Client: The target is large ribosomal subunit protein bL20 from Mycoplasma mycoides subsp. mycoides SC. Its sequence is: MARVKYGKVKVTRARRKRWIKLAKGYFGTKKSSYKKAHEQVIRSMAYAFIGRKERKRDFRSLWIVRINAAVRPEGLSYSTFMHGLKLANININRKMLSELAINNNEEFKKIVKQAKKALNK

The binder is a nanobody, and it starts as: QVQLQESGGGLVQPGGSLRLSCAASGFTFSDAAMSWVRQAPGEGREWVSDIFYSGRIKYYADSVKGRFTIARDNVKNTLYLLMDSLKSDDTAVYYCARADDSDDDSRSKVYWGQGTQVTVSS

Backbone model:
């Protein structure tokens, strides 16, 4: 029962729940069916002519807000935090950082601590 | 010059509803993705919801999914958060926010409003 037609059209509540479960499965592994759902959302945004388009760069601004919110209690701005990561040679992209901040705060705090140590040199 | 001003907060009972507004100026609102973020007393700031330019693409934190609805009016340059089925855990100052993204992270800025207090108590 892996046919993709299921996720395409006007959805009921049950299908909305399956969308949520598919998103959670994405965090465990990268799957082509999840990627296809993402590609369709991105393609729809592009074809709807949403100005500068809602692509990777525009998602980045949303990730920046999420990261900033998570580091402010530690006394850091987004730009200072990213500078600290550079100094610590920690190469994690903004999408992963934002997901850690939301879904795995313990691991995120470890990364913040490393950035703060690098900034204190 | 970027200005964000939240309003619509207040005291409500559990199960109640509120609509928050965020008036935006100083930038082309229809070209900006927008977010709601909240801060409970003694806590860090928690991301709540995002909305893209046209309003068709929306994201929600798991803690508010099914209860909150983000919306925007690109004619009035206003961001909204419709909150239903409020719980005591929703008590916080709510901020609207946007990032001014740059290729150089040192030039990227996040703009916040002053916040509006939402209190859910029996």
């Amino acid at each position: 029962m892996a046919r993709v037609k299921y996720g395409k059209v006007k959805v009921t509540r049950a299908r909305r729940k399956r969308w949520i479960k598919l998103a959670k499965g994405y965090f465990g592994t990268k799957k082509s069916s999840y990627k296809k759902a993402h590609e369709q959302v991105i393609r729809s945004m592009a074809y709807a002519f949403i100005g500068r388009k809602e692509r990777k760069r525009d998602f980045r601004s949303l990730w920046i807000v999420r990261i900033n919110a998570a580091v402010r209690p530690e006394g850091l701005s987004y730009s200072t935090f990213m500078h600290g990561l550079k100094l610590a040679n920690i190469n994690i992209n903004r999408k992963m950082l934002s997901e850690l901040a939301i879904n795995n705060n313990e691991e995120f705090k470890k990364i913040v601590k490393q950035a703060k140590k690098a900034l204190n040199k | 010059q970027v200005q964000l001003q939240e309003s619509g907060g207040g005291l409500v009972q559990p199960g109640g509803s509120l609509r928050l507004s965020c008036a935006a100026s100083g930038f082309t609102f229809s070209d900006a993705a927008m977010s709601w973020v909240r801060q409970a007393p003694g806590e860090g700031r928690e991301w709540v919801s995002d909305i893209f330019y046209s309003g068709r693409i929306k994201y929600y934190a798991d803690s508010v999914k099914g209860r909150f609805t983000i919306a925007r009016d690109n004619v009035k340059n206003t961001l909204y958060l419709l909150m239903d089925s409020l719980k005591s855990d929703d008590t916080a100052v709510y901020y609207c926010a946007r990032a001014d993204d740059s290729d150089d992270d040192s030039r990227s800025k996040v703009y916040w409003g002053q916040g509006t207090q939402v209190t859910v108590s029996s």

What kind of site is it facing?

Consultant: A helical surface where many arginines and a few acidic side chains lie among hydrophobic ones. The structures and binding outcomes here are all predictions, with no measurements behind them. Residues are numbered sequentially along each chain, not by an antibody scheme, and each step is compared with the parent, meaning the best design so far.

Client: Suppose the parent acquires Asp105Gly in CDR3. Which direction would binding move?

Consultant: Probably nowhere; the variant is predicted to fare as poorly as the parent. The replacement removes a negative charge and makes the loop more flexible. Neither version has a reliable position on the target, so there are no contacts to compare.

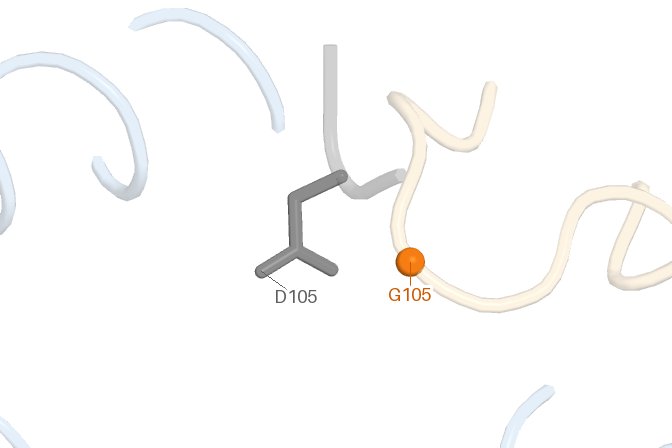
Asp105Gly is shown with the old binder laid onto the new pose, the old side chain in gray and the new in orange, with no target residue near enough to be drawn in blue. Only one of the repeated predictions is pictured each time, with dashes for its possible hydrogen bonds; the text goes by what most predictions agree on, which may be fewer bonds.

Client: What happens to binding if Asp101Tyr goes into the same loop?

Consultant: Predicted binding stays put, as poor as before. A small acid becomes a large aromatic ring with more surface to bury, but the nanobody still finds no convincing fit.

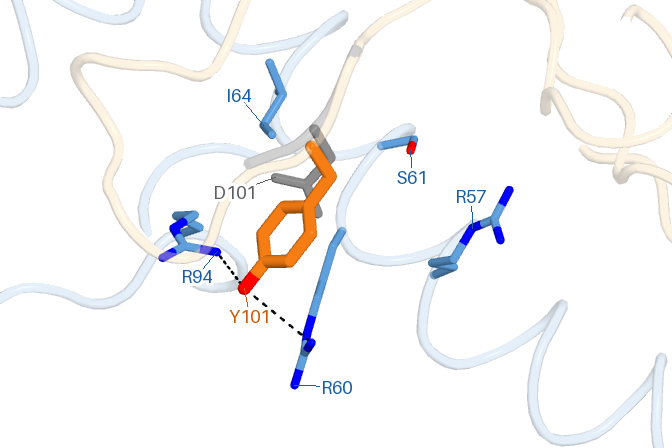
Asp101Tyr is shown with target Arg57, Arg60, Ser61, Ile64 and Arg94.

Client: Tell me plainly whether Asp105Glu in CDR3 helps or harms.

Consultant: Neither, really, in the predictions. Glutamate keeps the charge and carries it one carbon farther out, and the binder's placement is uncertain with either reach.

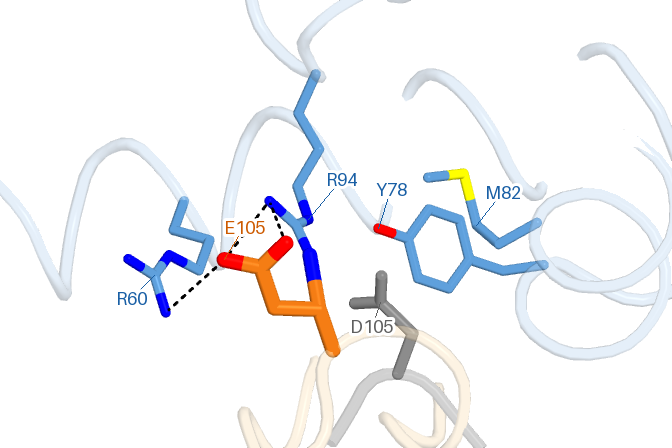
Asp105Glu is shown with target Arg60, Tyr78, Met82 and Arg94.

Client: Does a variant with Ile57Val in CDR2 and Asp101Trp in CDR3 retain less affinity than the parent?

Consultant: No, its predicted affinity is equally poor. One replacement trims a carbon and the other trades an acid for the largest aromatic side chain. Together they produce no dependable interface.

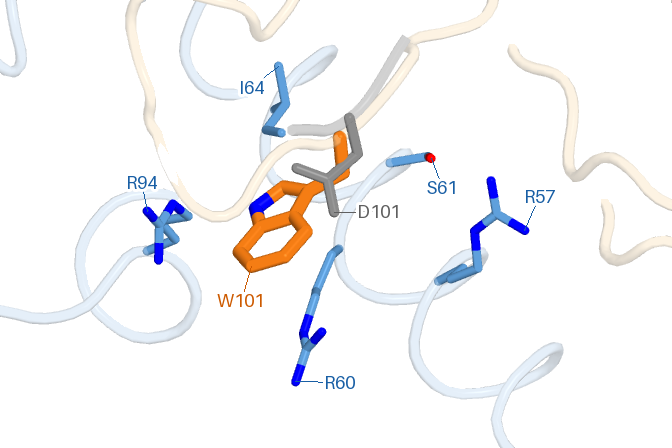
Asp101Trp is shown with target Arg57, Arg60, Ser61, Ile64 and Arg94.

Client: How should Asp105Tyr be ranked against the parent?

Consultant: Level with it in computed binding, and again without a settled pose. Glycine, glutamate and tyrosine all leave matters unchanged at this CDR3 position, which says little about its preferences while the binder as a whole has no clear fit.

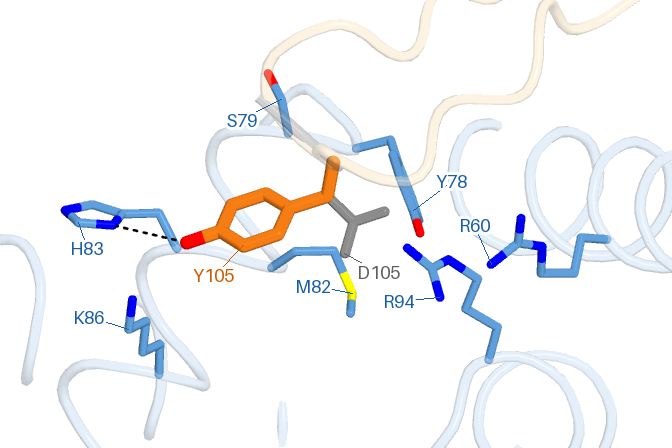
Asp105Tyr is shown with target residues including Arg60, Tyr78, Met82 and Arg94.

Client: If the parent acquires Val110Ala, late in CDR3, which way would binding go?

Consultant: It is expected to stay flat, and poor. Alanine gives up valine's two methyl branches, and the extra room brings no well-defined complex.

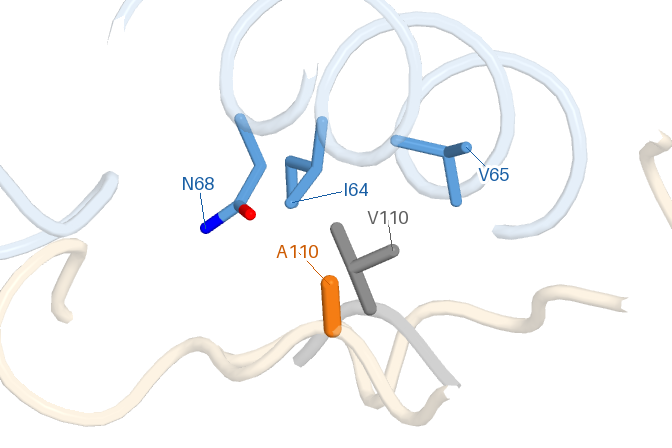
Val110Ala is shown with target Ile64, Val65 and Asn68.

Client: And what happens with Val110Leu?

Consultant: Modelled binding stays put at the same low level. Leucine adds hydrophobic bulk, yet the pose remains unresolved. Since neither shrinking nor enlarging this side chain helps, the obstacle may lie elsewhere.

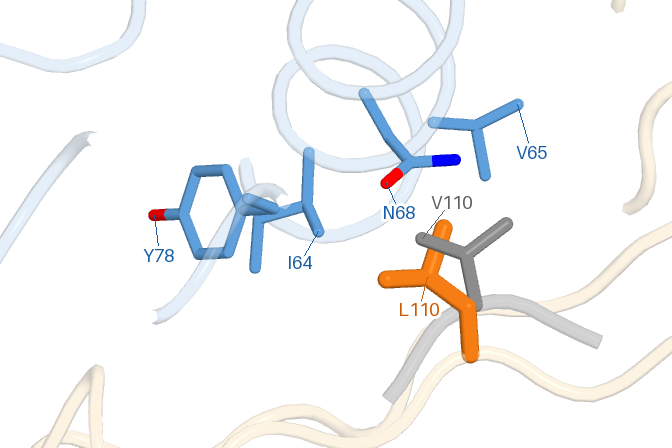
Val110Leu is shown with target Ile64, Val65, Asn68 and Tyr78.

Client: Does Met34Tyr in CDR1 help or harm?

Consultant: Neither, really; the prediction is about the same, with no trustworthy contacts before or after. In nanobodies this position usually points into the core, so a ring here would be unlikely to offer the target new surface.

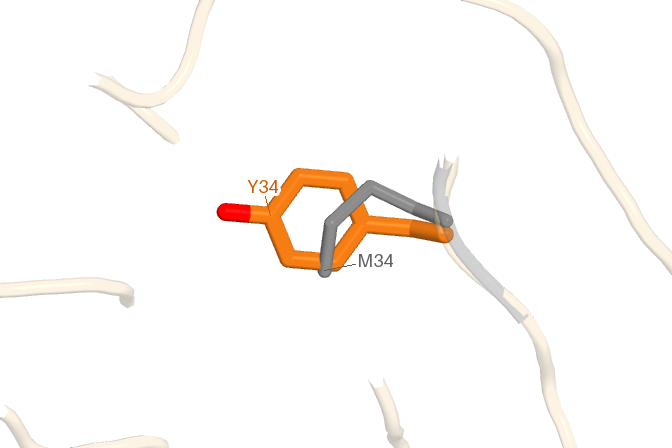
Met34Tyr is shown with no target residue close enough to be drawn.

Client: Does the CDR2 pair Phe52Met and Arg56Met leave less affinity than the parent has?

Consultant: No, it is predicted to retain about the same. Flexible, nonpolar methionines take the place of a ring and a positive charge, and the binder still has no definite seat on the target.

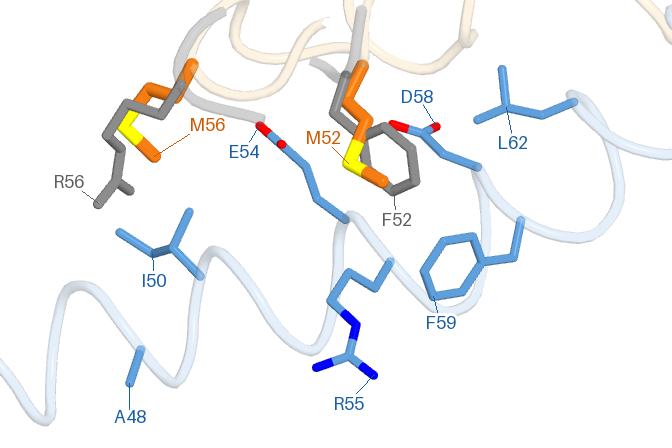
Phe52Met and Arg56Met are shown with target residues including Glu54, Arg55, Asp58, Phe59 and Leu62.

Client: Where does Asp50Tyr with Tyr53Glu, both in CDR2, rank?

Consultant: Roughly level with the parent in predicted binding. The loop in effect swaps the places of an acid and an aromatic ring, and neither arrangement docks reliably. The starting design is still the parent.

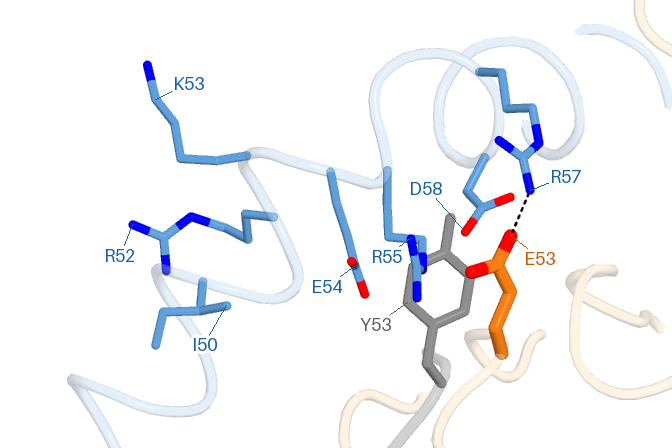
Tyr53Glu is shown with target residues including Lys53, Glu54, Arg57 and Asp58.

Client: Suppose the parent acquires Tyr53Ser in CDR2. Which direction would binding move?

Consultant: Upward, most likely, and by a large predicted margin. With tyrosine there is no clear pose, whereas the binder's Ser53 hydrogen bonds to target Glu54 and Asp58 and also makes a backbone hydrogen bond with Asp58. My inference is that the long tyrosine side chain keeps CDR2 from settling against the helix, while a shorter hydrogen-bond donor fits and suits the two acids. Tyr53Ser is carried forward.

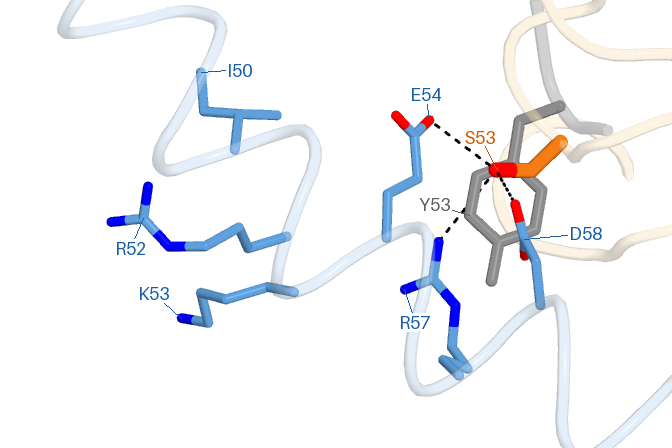
Tyr53Ser is shown with target residues including Lys53, Glu54, Arg57 and Asp58.

Client: What happens to binding if Ala99Leu goes in at the start of CDR3?

Consultant: Predicted binding decreases sharply. The parent's Ala99 rests against target Ser61 and Ile64, and with leucine the complex loses its defined pose. There seems to be room for a methyl group and little more, so three extra carbons probably push the surfaces apart. Alanine stays.

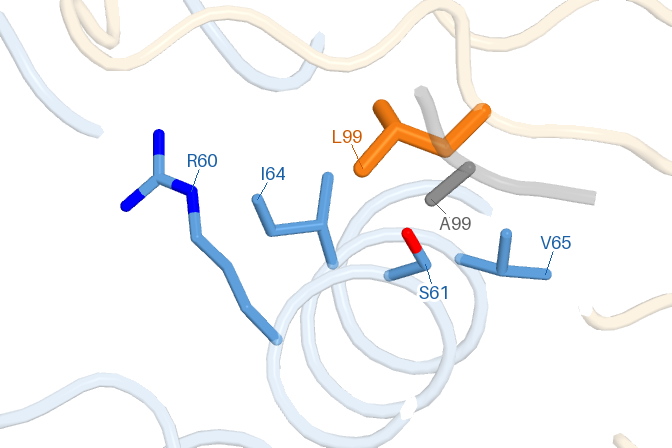
Ala99Leu is shown with target Arg60, Ser61, Ile64 and Val65.

Client: Tell me plainly whether Ser102Asp with Asp105Gly, both in CDR3, helps or harms.

Consultant: It harms, according to the prediction. Binder position 102 keeps its backbone hydrogen bond to target Arg60 either way. The binder's Asp105, however, forms salt bridges with target Arg60 and Arg94, hydrogen bonds to Tyr78 and lies against Tyr78 and Met82, while glycine only grazes Arg94.

Contacts shift elsewhere too. Binder Phe52 picks up target Tyr47 and Ile50, and binder Asp62 gains a salt bridge with target Arg43, but binder Tyr59 and Val110 lose touch with target Phe59 and Val65, respectively. Losing the acid between two arginines is the likeliest cause of the drop, though the two replacements are not separated on this parent. Asp105Gly presumably makes no difference in the starting design because there is no settled interface to lose. Neither replacement is kept.

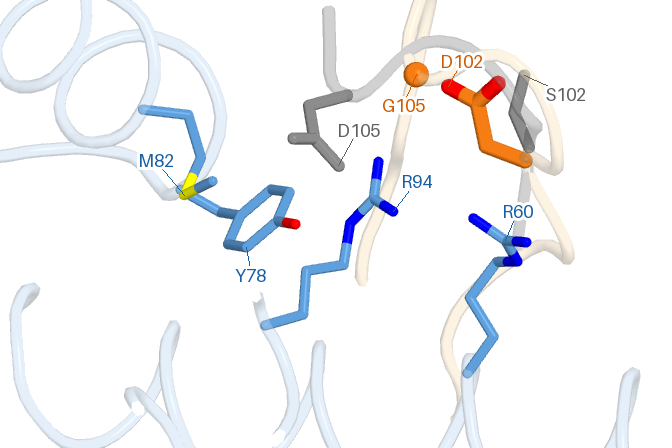
Asp105Gly and Ser102Asp are shown with target Arg60, Tyr78, Met82 and Arg94.

Client: Does a variant with Ser53His and Arg56His in CDR2 retain less affinity than the parent?

Consultant: No, it is predicted to hold slightly more. Like serine, the binder's His53 hydrogen bonds to target Asp58 and keeps the backbone bond. It gives up the hydrogen bond to Glu54 but lays its ring against both acids, so a ring smaller than tyrosine's can apparently fit. Binder position 56 has no lasting contact with the target before or after, and binder Asp101 gains a salt bridge with target Arg57.

The added packing may account for the small gain, but so might removing an arginine from a binder facing such a basic protein. Neither replacement can take the credit alone, and both pass into the new parent.

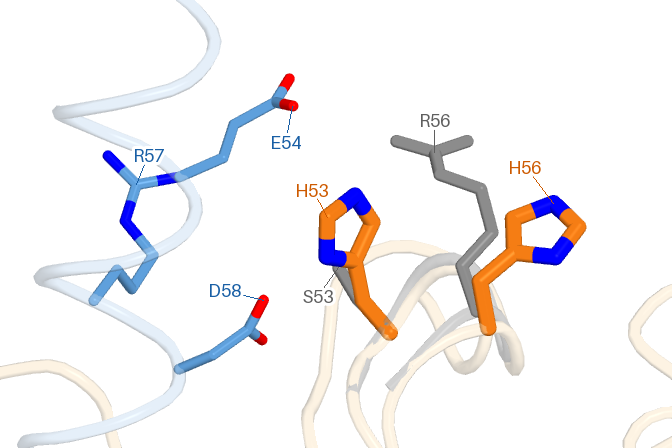
Ser53His and Arg56His are shown with target Glu54, Arg57 and Asp58.

Client: How should Ser106Tyr in CDR3 be ranked against the parent?

Consultant: Above it in predicted binding. The binder's Ser106 only brushes target Ser79, whereas tyrosine reaches across Met82, His83 and Lys86. A broad ring suits methionine, histidine and the hydrocarbon stem of lysine, so it probably covers surface that serine cannot reach. The salt bridge from binder Asp101 to target Arg57 disappears, which suggests that it is dispensable. Ser106Tyr is carried forward.

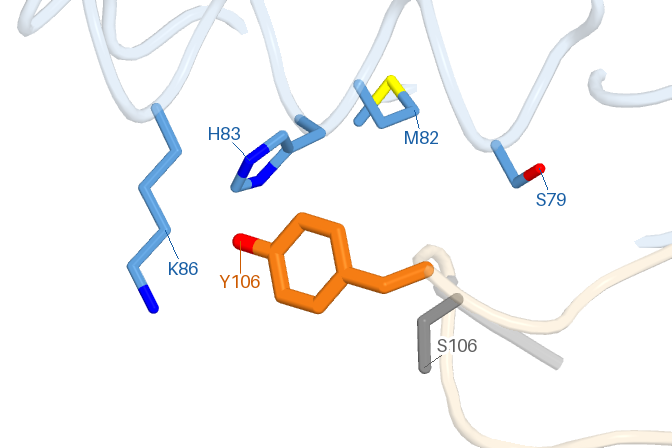
Ser106Tyr is shown with target Ser79, Met82, His83 and Lys86.

Client: If this parent acquires Ala99Leu in CDR3, which way would binding move?

Consultant: Downward, most likely, and the computed fall is large. Once again the binder's alanine sits against target Ser61 and Ile64, and leucine leaves no credible pose. The added packing elsewhere does not make up for what looks like crowding here, so the parent stands.

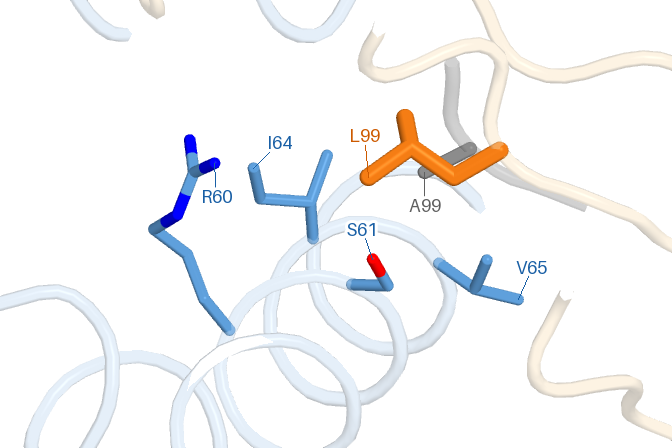
Ala99Leu is shown with target Arg60, Ser61, Ile64 and Val65.

Client: Which design comes out best overall?

Consultant: The one that differs from the start by Tyr53His, Arg56His and Ser106Tyr. It is predicted to bind far better than the starting design, with moderate confidence in the modelled interface. Its sequence is: QVQLQESGGGLVQPGGSLRLSCAASGFTFSDAAMSWVRQAPGEGREWVSDIFHSGHIKYYADSVKGRFTIARDNVKNTLYLLMDSLKSDDTAVYYCARADDSDDDYRSKVYWGQGTQVTVSS

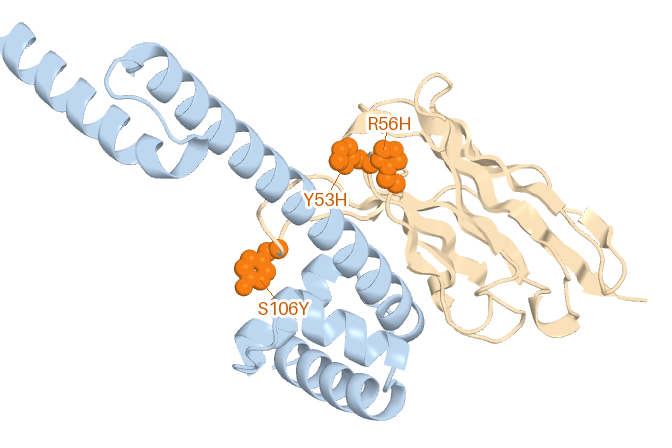
The whole final complex is shown with the target in pale blue, the binder in pale orange and the side chains that differ from the start as orange spheres.

Client: So what does this target want from a binder?

Consultant: The predictions favor nonpolar packing along its helices, with acids placed to meet its arginines. In CDR2, binder Phe52 and Tyr59 cover target Phe59 and Leu62, and binder Asp50 pairs with target Arg66. In CDR3, Val110 lies against target Ile64, Val65 and Asn68. The framework takes part too, with Trp47 on target Arg66 and Ile102, and Trp112 on target Asn68, Ala69 and Arg72. Those roles come from the modelled structure, since no step varies them in a well-placed parent.

The steps say more about four binder positions. At 53, the predictions favor a compact hydrogen-bond donor, serine or histidine, facing target Glu54 and Asp58. At 99, they favor a side chain as small as alanine against target Ser61 and Ile64. At 105, they point to keeping aspartate between target Arg60 and Arg94, and at 106 they favor tyrosine over target Met82, His83 and Lys86. They argue against tyrosine at 53, against leucine's bulk at 99 and, less certainly because it comes paired with Ser102Asp, against removing the acid at 105.